# Editing a minibinder against an IclR-type helix-turn-helix protein

The target was an HTH iclR-type domain-containing protein, possibly a single domain of it.

Target sequence: MTRPTSSAARVLRVLKALRGHTLRGLSNTELAKALGESPANITRYMDLLIEEGFATRYEDTGRFAPGIAFLQYAMATADELDRGAARIQELRARIGAHH

Starting design, a 72-residue minibinder with two helices: SLKREIYLAFLEILSDRMDLLGFLISMTEGWMEDYQKGGYKELAAFAKKVLQKLIKAYKHNEKVYNEIVASM

The site ran along a helical stretch of the target from Ile68 to Ile95, largely hydrophobic but punctuated by Asp79, Asp82, Gln89 and Arg92. It also took in Leu15, Lys16 and the loop from Arg19 to Leu23.

All structures and binding outcomes were computed, and none was measured. Below, edited residues belong to the binder and their contact partners to the target. The starting design was the current lead at the outset, and edits were carried forward only where stated.

## Round 1

Ile13Val, Leu21Pro and Glu67Arg changed residues that respectively grazed Ile88, rested on Leu81 and hydrogen-bonded to Gln89. Predicted affinity was far lower, and no reliable complex emerged. Proline may have broken the first helix, while arginine could have repelled target Arg92.

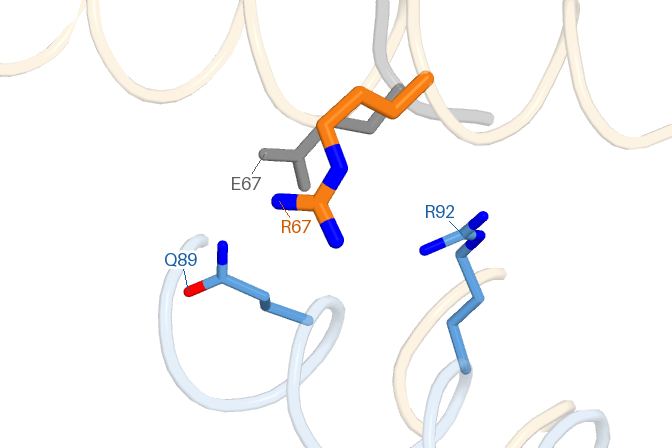
Glu67Arg near target Gln89 and Arg92, overlaid on the earlier pose, with the old side chain gray, the new one orange and target residues blue. Here and below, any dashes link polar atoms that lie close in one sampled model; only those that persist from model to model count as bonds in the text.

## Round 2

Leu14Phe and Arg17His altered contacts with Ile88 and Leu81, and Lys56Ala replaced a salt-bridge partner of Asp82. The modelled interface deteriorated. Phe14 added Ala85 and His17 retained Leu81, but Ala56 hardly reached Asp82. Losing the charge pair may have outweighed the extra packing.

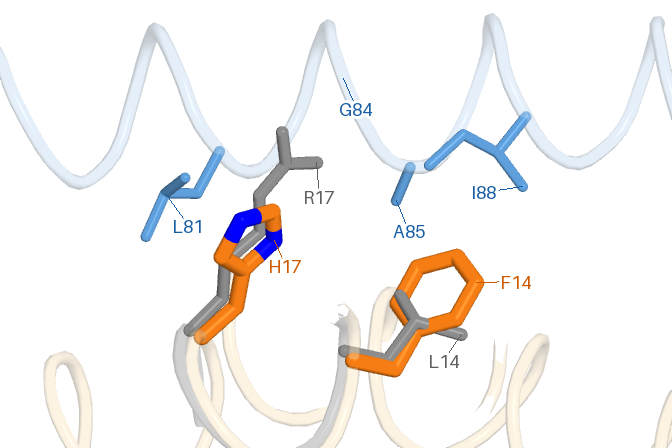
Arg17His and Leu14Phe beside target Leu81, Gly84, Ala85 and Ile88.

## Round 3

Ile13Glu, Arg17His and Ser26Phe replaced residues that respectively brushed Ile88, lay against Leu81 and hydrogen-bonded to Arg19. Predicted affinity was higher, and this variant became the current lead.

Glu13 settled against Ile88, His17 touched Gly84 as well as Leu81, and Phe26 lay along Arg19 while keeping its backbone hydrogen bond. Binder Leu14 also gained Ala85. Closer packing probably helped, since an aromatic ring suits arginine's long, flat-ended side chain, but no edit was tested alone.

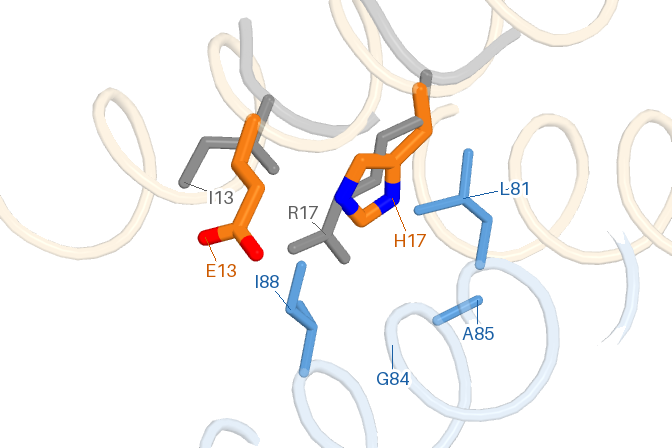
Arg17His and Ile13Glu beside target Leu81, Gly84, Ala85 and Ile88.

## Round 4

Lys3Gln and Tyr7Asp changed the partners of Ile95 and Arg92, and Val50Thr changed a residue lying on Ala74 and Met75. Predicted affinity was essentially unchanged. Gln3 made only faint contact, Asp7 formed a salt bridge with Arg92, and Thr50, similar in shape to valine, kept both neighbors. Small gains and losses may have cancelled.

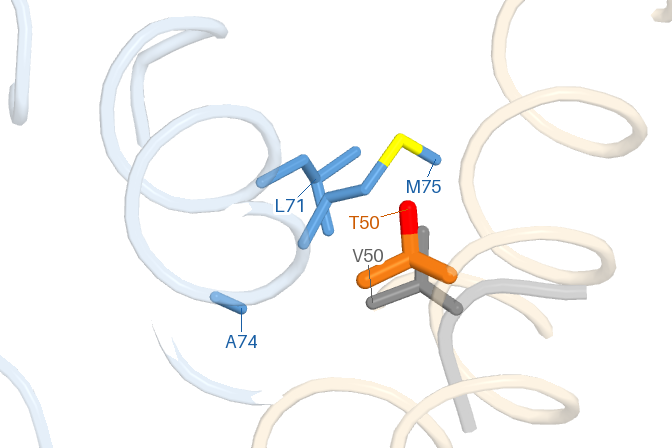
Val50Thr with target Leu71, Ala74 and Met75.

## Round 5

The edits were Phe26Tyr at Arg19, Val64Ser at Ala85 and Gln89, and Ile68Val at Arg92. The result was a comparable predicted binder. Tyr26 and Val68 preserved their contacts. Ser64 lost Ala85, perhaps offset by a new hydrogen bond from binder His60 to Gln89.

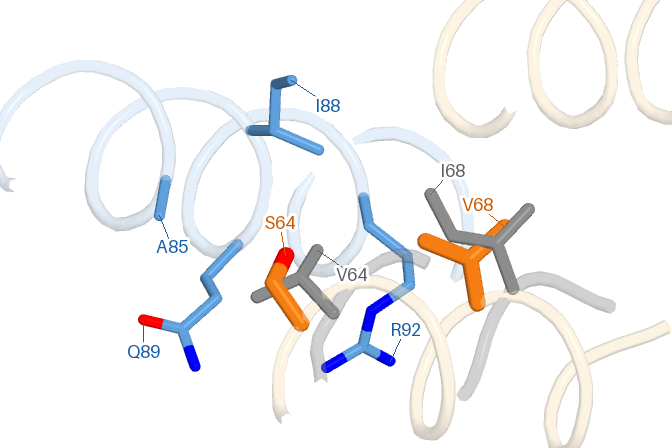
Val64Ser and Ile68Val facing target Ala85, Ile88, Gln89 and Arg92.

## Round 6

Phe10Gln replaced a ring nestled among Ile88, Leu91, Arg92 and Ile95. It came with Asp16Glu, at a position without a steady partner, and Tyr40Glu, at Leu23. Together they were expected to reduce affinity. Gln10 kept only Ile88 and Glu40 scarcely met Leu23, suggesting that polar side chains covered these hydrophobic patches poorly.

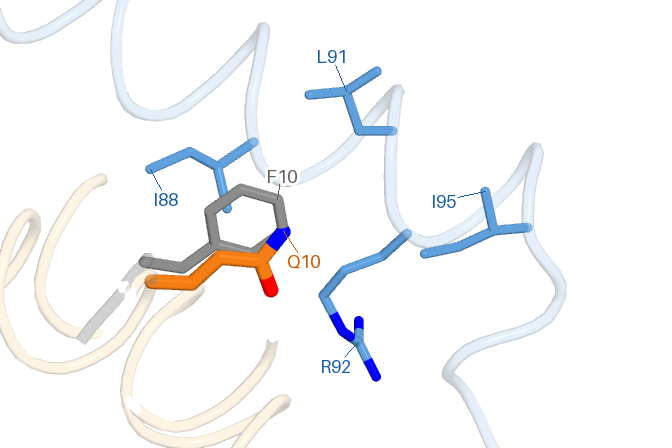
Phe10Gln among target Ile88, Leu91, Arg92 and Ile95.

## Round 7

Phe26Trp and Glu29Asn altered the packing and salt bridge at Arg19, while Leu54Arg replaced a contact with Ala74 and Ala78. The set was predicted to diminish binding sharply. With no dependable pose, the cause was uncertain, though a long, charged arginine would plausibly fit badly against two alanines.

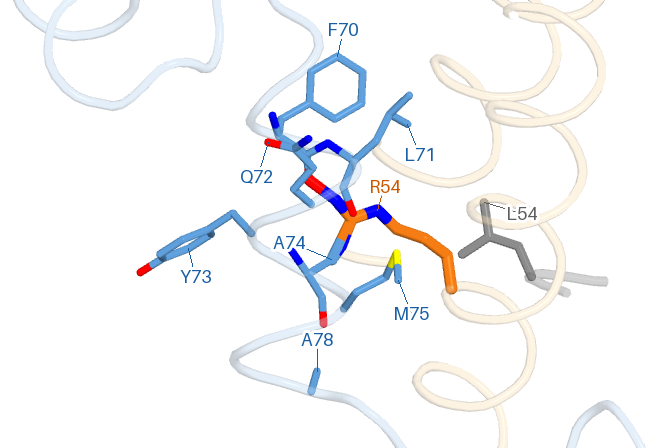
Leu54Arg and the target helix around Ala74, Met75 and Ala78.

## Round 8

Tyr7Trp and Phe26Glu changed the rings on Arg92 and Arg19. His60Trp replaced a residue that hydrogen-bonded to Asp82 and touched Ala85 and Ala86. This was a poorer predicted binder. Both tryptophans gained neighbors and Glu26 stayed on Arg19, but binder Phe10, Ala57 and Asn61 lost packing. The bulky rings may have disturbed the surrounding fit.

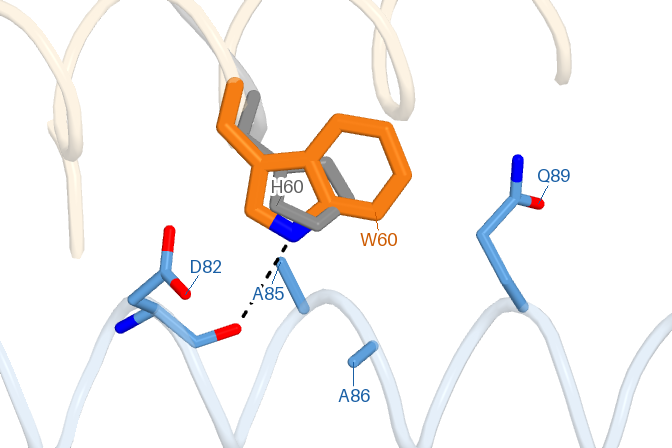
His60Trp against target Asp82, Ala85, Ala86 and Gln89.

## Round 9

Glu29Arg replaced Arg19's salt-bridge partner, Asp34Arg a residue hydrogen-bonded to His21 and Thr22, and Glu67Asp one bonded to Gln89. Predicted affinity was lower. Arg29 had no steady contact and Asp67 lost its hydrogen bond. Arg34 reached Leu23, Tyr58 and Asp60 instead, but even a salt bridge to Asp60 apparently could not make up for the original polar contacts.

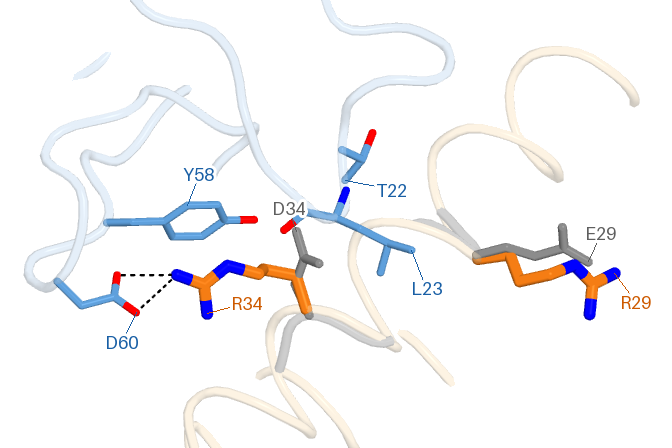
Asp34Arg and Glu29Arg with target Thr22, Leu23, Tyr58 and Asp60, the old binder overlaid on the new pose.

## Round 10

Ile6Tyr and Glu67Gln changed the partners of Ile95 and Gln89. Asn61Thr replaced a residue that touched Ala85 and hydrogen-bonded to the Leu81 backbone. The modelled interface held steady. Tyr6 and Gln67 maintained their contacts while Thr61 mostly withdrew, so the asparagine's bond seemed dispensable in this combination.

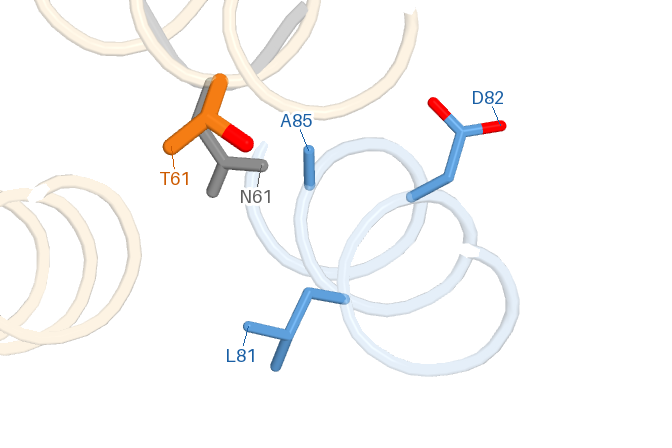
Asn61Thr near target Leu81, Asp82 and Ala85.

## Round 11

Phe23Ile replaced a ring lying on Lys16 and Phe70, while Asn61Val and Glu67Trp replaced hydrogen-bond partners of Leu81 and Gln89. The variant was a much poorer predicted binder. Ile23 only grazed Leu12, Val61 made little contact, and Trp67 leaned on Gln89 without bonding. Because round 10 had tolerated losing Asn61, suspicion fell mainly on the other two edits.

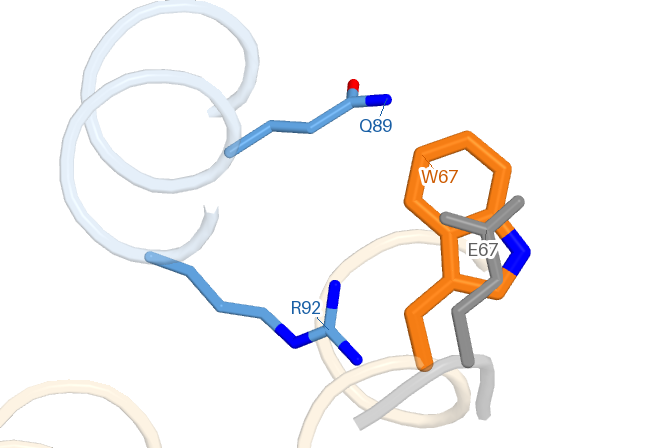
Glu67Trp beside target Gln89 and Arg92.

## Round 12

The edits were Phe23Asp at Lys16 and Phe70, Asp34Glu at the Gly20 to Thr22 loop segment, and Ile68Ser at Arg92. They were predicted to diminish binding. Asp23 had no stable partner and Glu34 retained only part of the loop's hydrogen bonding, although Ser68 bonded to Arg92. Lost aromatic packing and an overlong acid were both plausible causes.

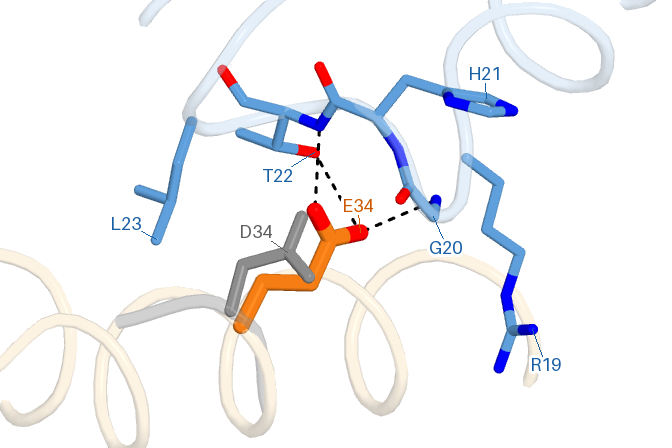
Asp34Glu at the target loop from Arg19 to Leu23.

## Round 13

Lys3Leu changed a contact with Ile95, Leu24Ile a residue seated among Phe70, Tyr73, Ala74 and Thr77, and Gly30Trp a glycine just reaching Arg19. Predicted affinity was much lower, and the binder could not be placed with confidence. Tryptophan may have crowded the loop, or isoleucine's branching may have suited the leucine's seat poorly.

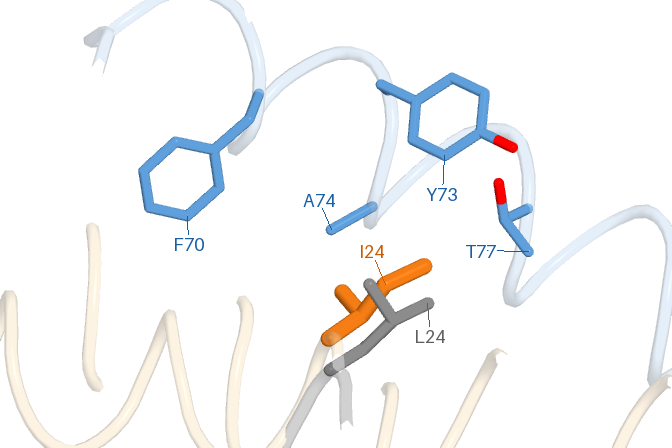
Leu24Ile with target Phe70, Tyr73, Ala74 and Thr77.

## Round 14

Phe26Tyr altered the ring on Arg19, Glu33Ile a residue without steady contact, and Leu54Tyr the partner of Ala74 and Ala78. These edits were expected to reduce affinity greatly, and they yielded no trustworthy pose. Tyr26 had been tolerated in round 5, so excess bulk at position 54 was a likely explanation, echoing round 7.

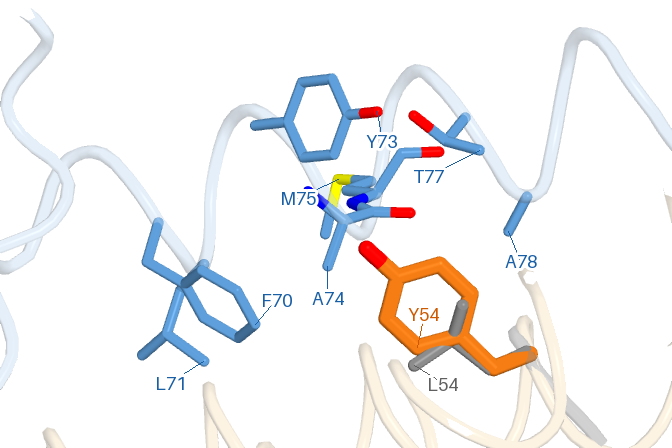
Leu54Tyr overlaid on the earlier pose, near target Ala74, Thr77 and Ala78.

## Round 15

Lys3Gln changed a contact with Ile95, and Trp31Met replaced a large ring against Pro66, Gly67, Phe70 and Leu71. Gln52Lys affected a position with no steady partner. The modelled interface improved greatly, and all three edits entered the current lead.

Gln3 touched Ile95 and His99, Met31 kept all its neighbors except Gly67, and Lys52 remained unengaged. Binder Leu43 and Ala47 gained contacts with target Ile68 and Leu71. The slimmer, flexible methionine may have let the second helix settle closer. Lys3Gln had brought no net gain in round 4's combination, which was consistent with this reading but did not isolate Met31.

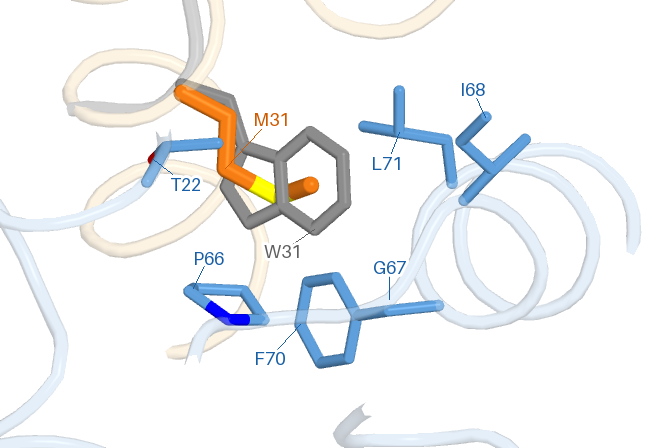
Trp31Met among target Thr22, Pro66, Gly67, Ile68, Phe70 and Leu71.

## Round 16

His17Ile changed the partner of Leu81 and Gly84, Asp34Tyr the acid bonded to His21 and Thr22, and Ile68Asp a contact with Arg92. The modelled interface deteriorated markedly. Ile17 kept only Leu81, Tyr34 lay on the loop without hydrogen bonds, and Asp68 formed a salt bridge with Arg92. The missing loop bonds probably mattered, as perhaps did binder Gln3 and Ile6 leaving Ile95.

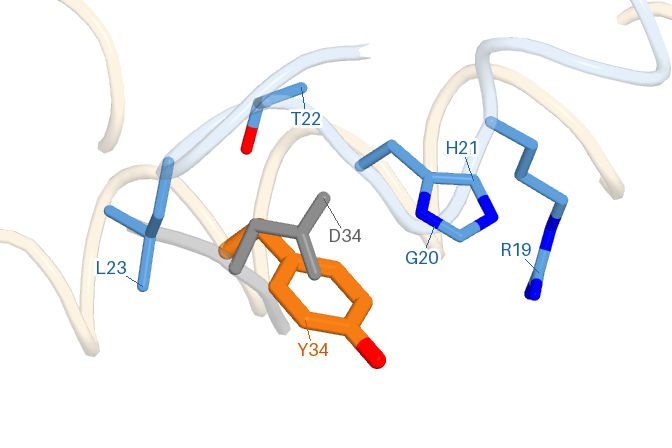
Asp34Tyr at the target loop from Arg19 to Leu23.

## Round 17

Tyr7Asp replaced the ring on Arg92, Glu42Lys a residue lacking steady contact, and Leu43Tyr the partner of target Ile68. Predicted affinity stayed about level. Asp7 paired with Arg92, possibly compensating for Tyr43's fainter contact and for binder Gln3 losing Ile95 and His99. Lys42 found no partner.

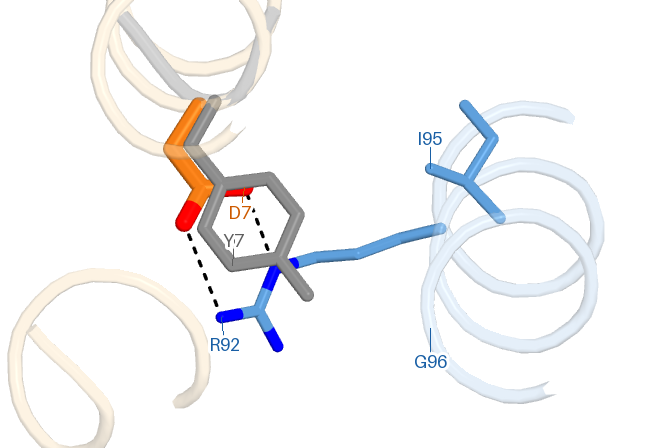
Tyr7Asp near target Arg92, Ile95 and Gly96.

## Round 18

Glu13Ile changed a contact with Ile88. Met27Asp replaced a side chain spanning Leu15, Lys16, Arg19 and Phe70, and Met31Tyr one on Pro66, Phe70 and Leu71. A far poorer predicted binder resulted. Ile13 held Ile88, but Asp27 kept only Phe70, Tyr31 lost Pro66, and binder Phe23 came away from its partners. Putting a short, charged residue into this hydrophobic cluster was the likeliest cause.

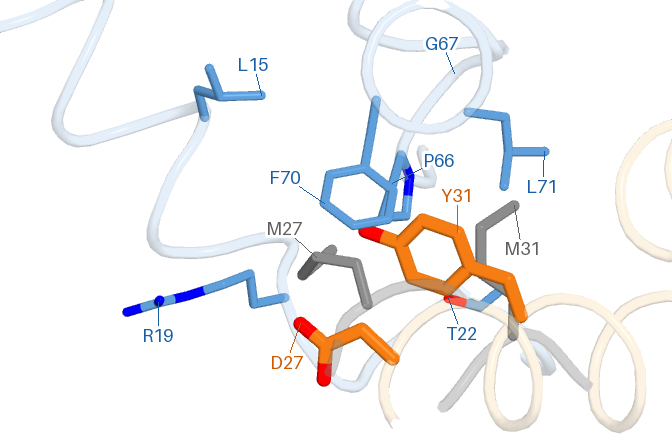
Met31Tyr and Met27Asp with target Leu15, Arg19, Pro66, Phe70 and Leu71.

## Round 19

The edits were Tyr7Asp at Arg92, Glu13Ile at Ile88, and Phe46Leu at Leu71 and Met75. Little change in affinity was expected. Asp7 formed its salt bridge, perhaps balancing Leu46's loss of Met75 and reduced packing by binder Gln3 and Phe10. Ile13 stayed on Ile88, suggesting that glutamate was not essential there.

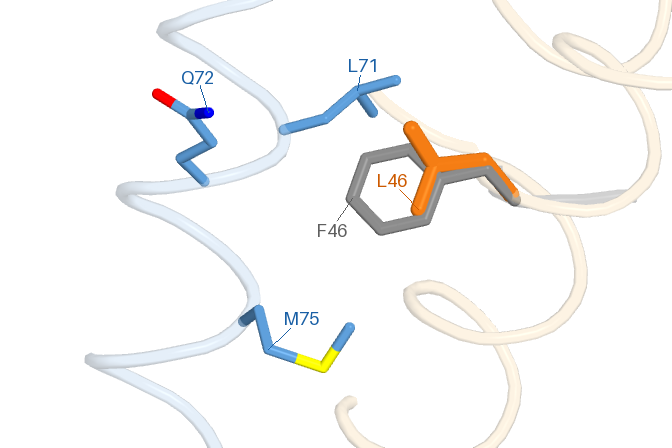
Phe46Leu beside target Leu71, Gln72 and Met75.

## The best design

The round 15 variant was the best overall and a far better predicted binder than the start, with a confidently modelled interface. It carried Ile13Glu, Arg17His and Ser26Phe from round 3, plus Lys3Gln, Trp31Met and Gln52Lys.

Final sequence: SLQREIYLAFLEELSDHMDLLGFLIFMTEGMMEDYQKGGYKELAAFAKKVLKKLIKAYKHNEKVYNEIVASM

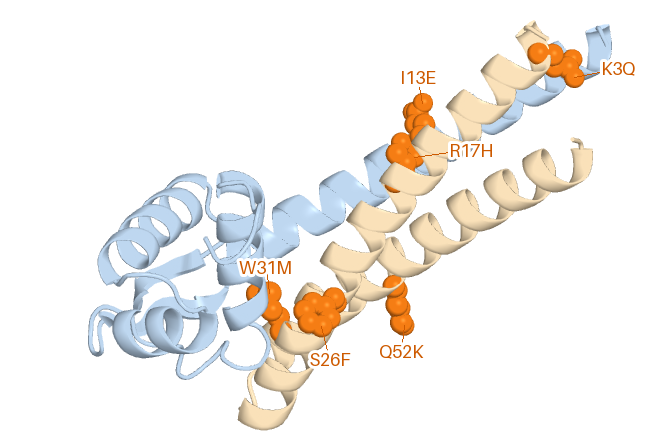
The final complex, with the target pale blue, the binder pale orange and side chains that differ from the start as orange spheres.

## What the target wants

The predictions favored well-fitted hydrophobic side chains along the site: binder Phe10 against target Ile88, Leu91 and Ile95; binder Phe23, Leu24, Met27 and Met31 around target Phe70; and binder Leu54 against target Ala74 and Ala78. At the target loop, they favored a short acid at binder position 34 for hydrogen bonding, with an aromatic ring at 26 and an acid at 29 beside Arg19. Binder positions 7, 13, 46, 50 and 64 appeared more tolerant.

The changes to avoid, all inferred from combined edits, were polar replacements at binder positions 10, 23 and 27, bulky residues at 54 and possibly 30, proline within the first helix, and replacement of Asp34. New salt bridges and larger rings did not reliably raise predicted affinity when existing packing or loop hydrogen bonds were lost.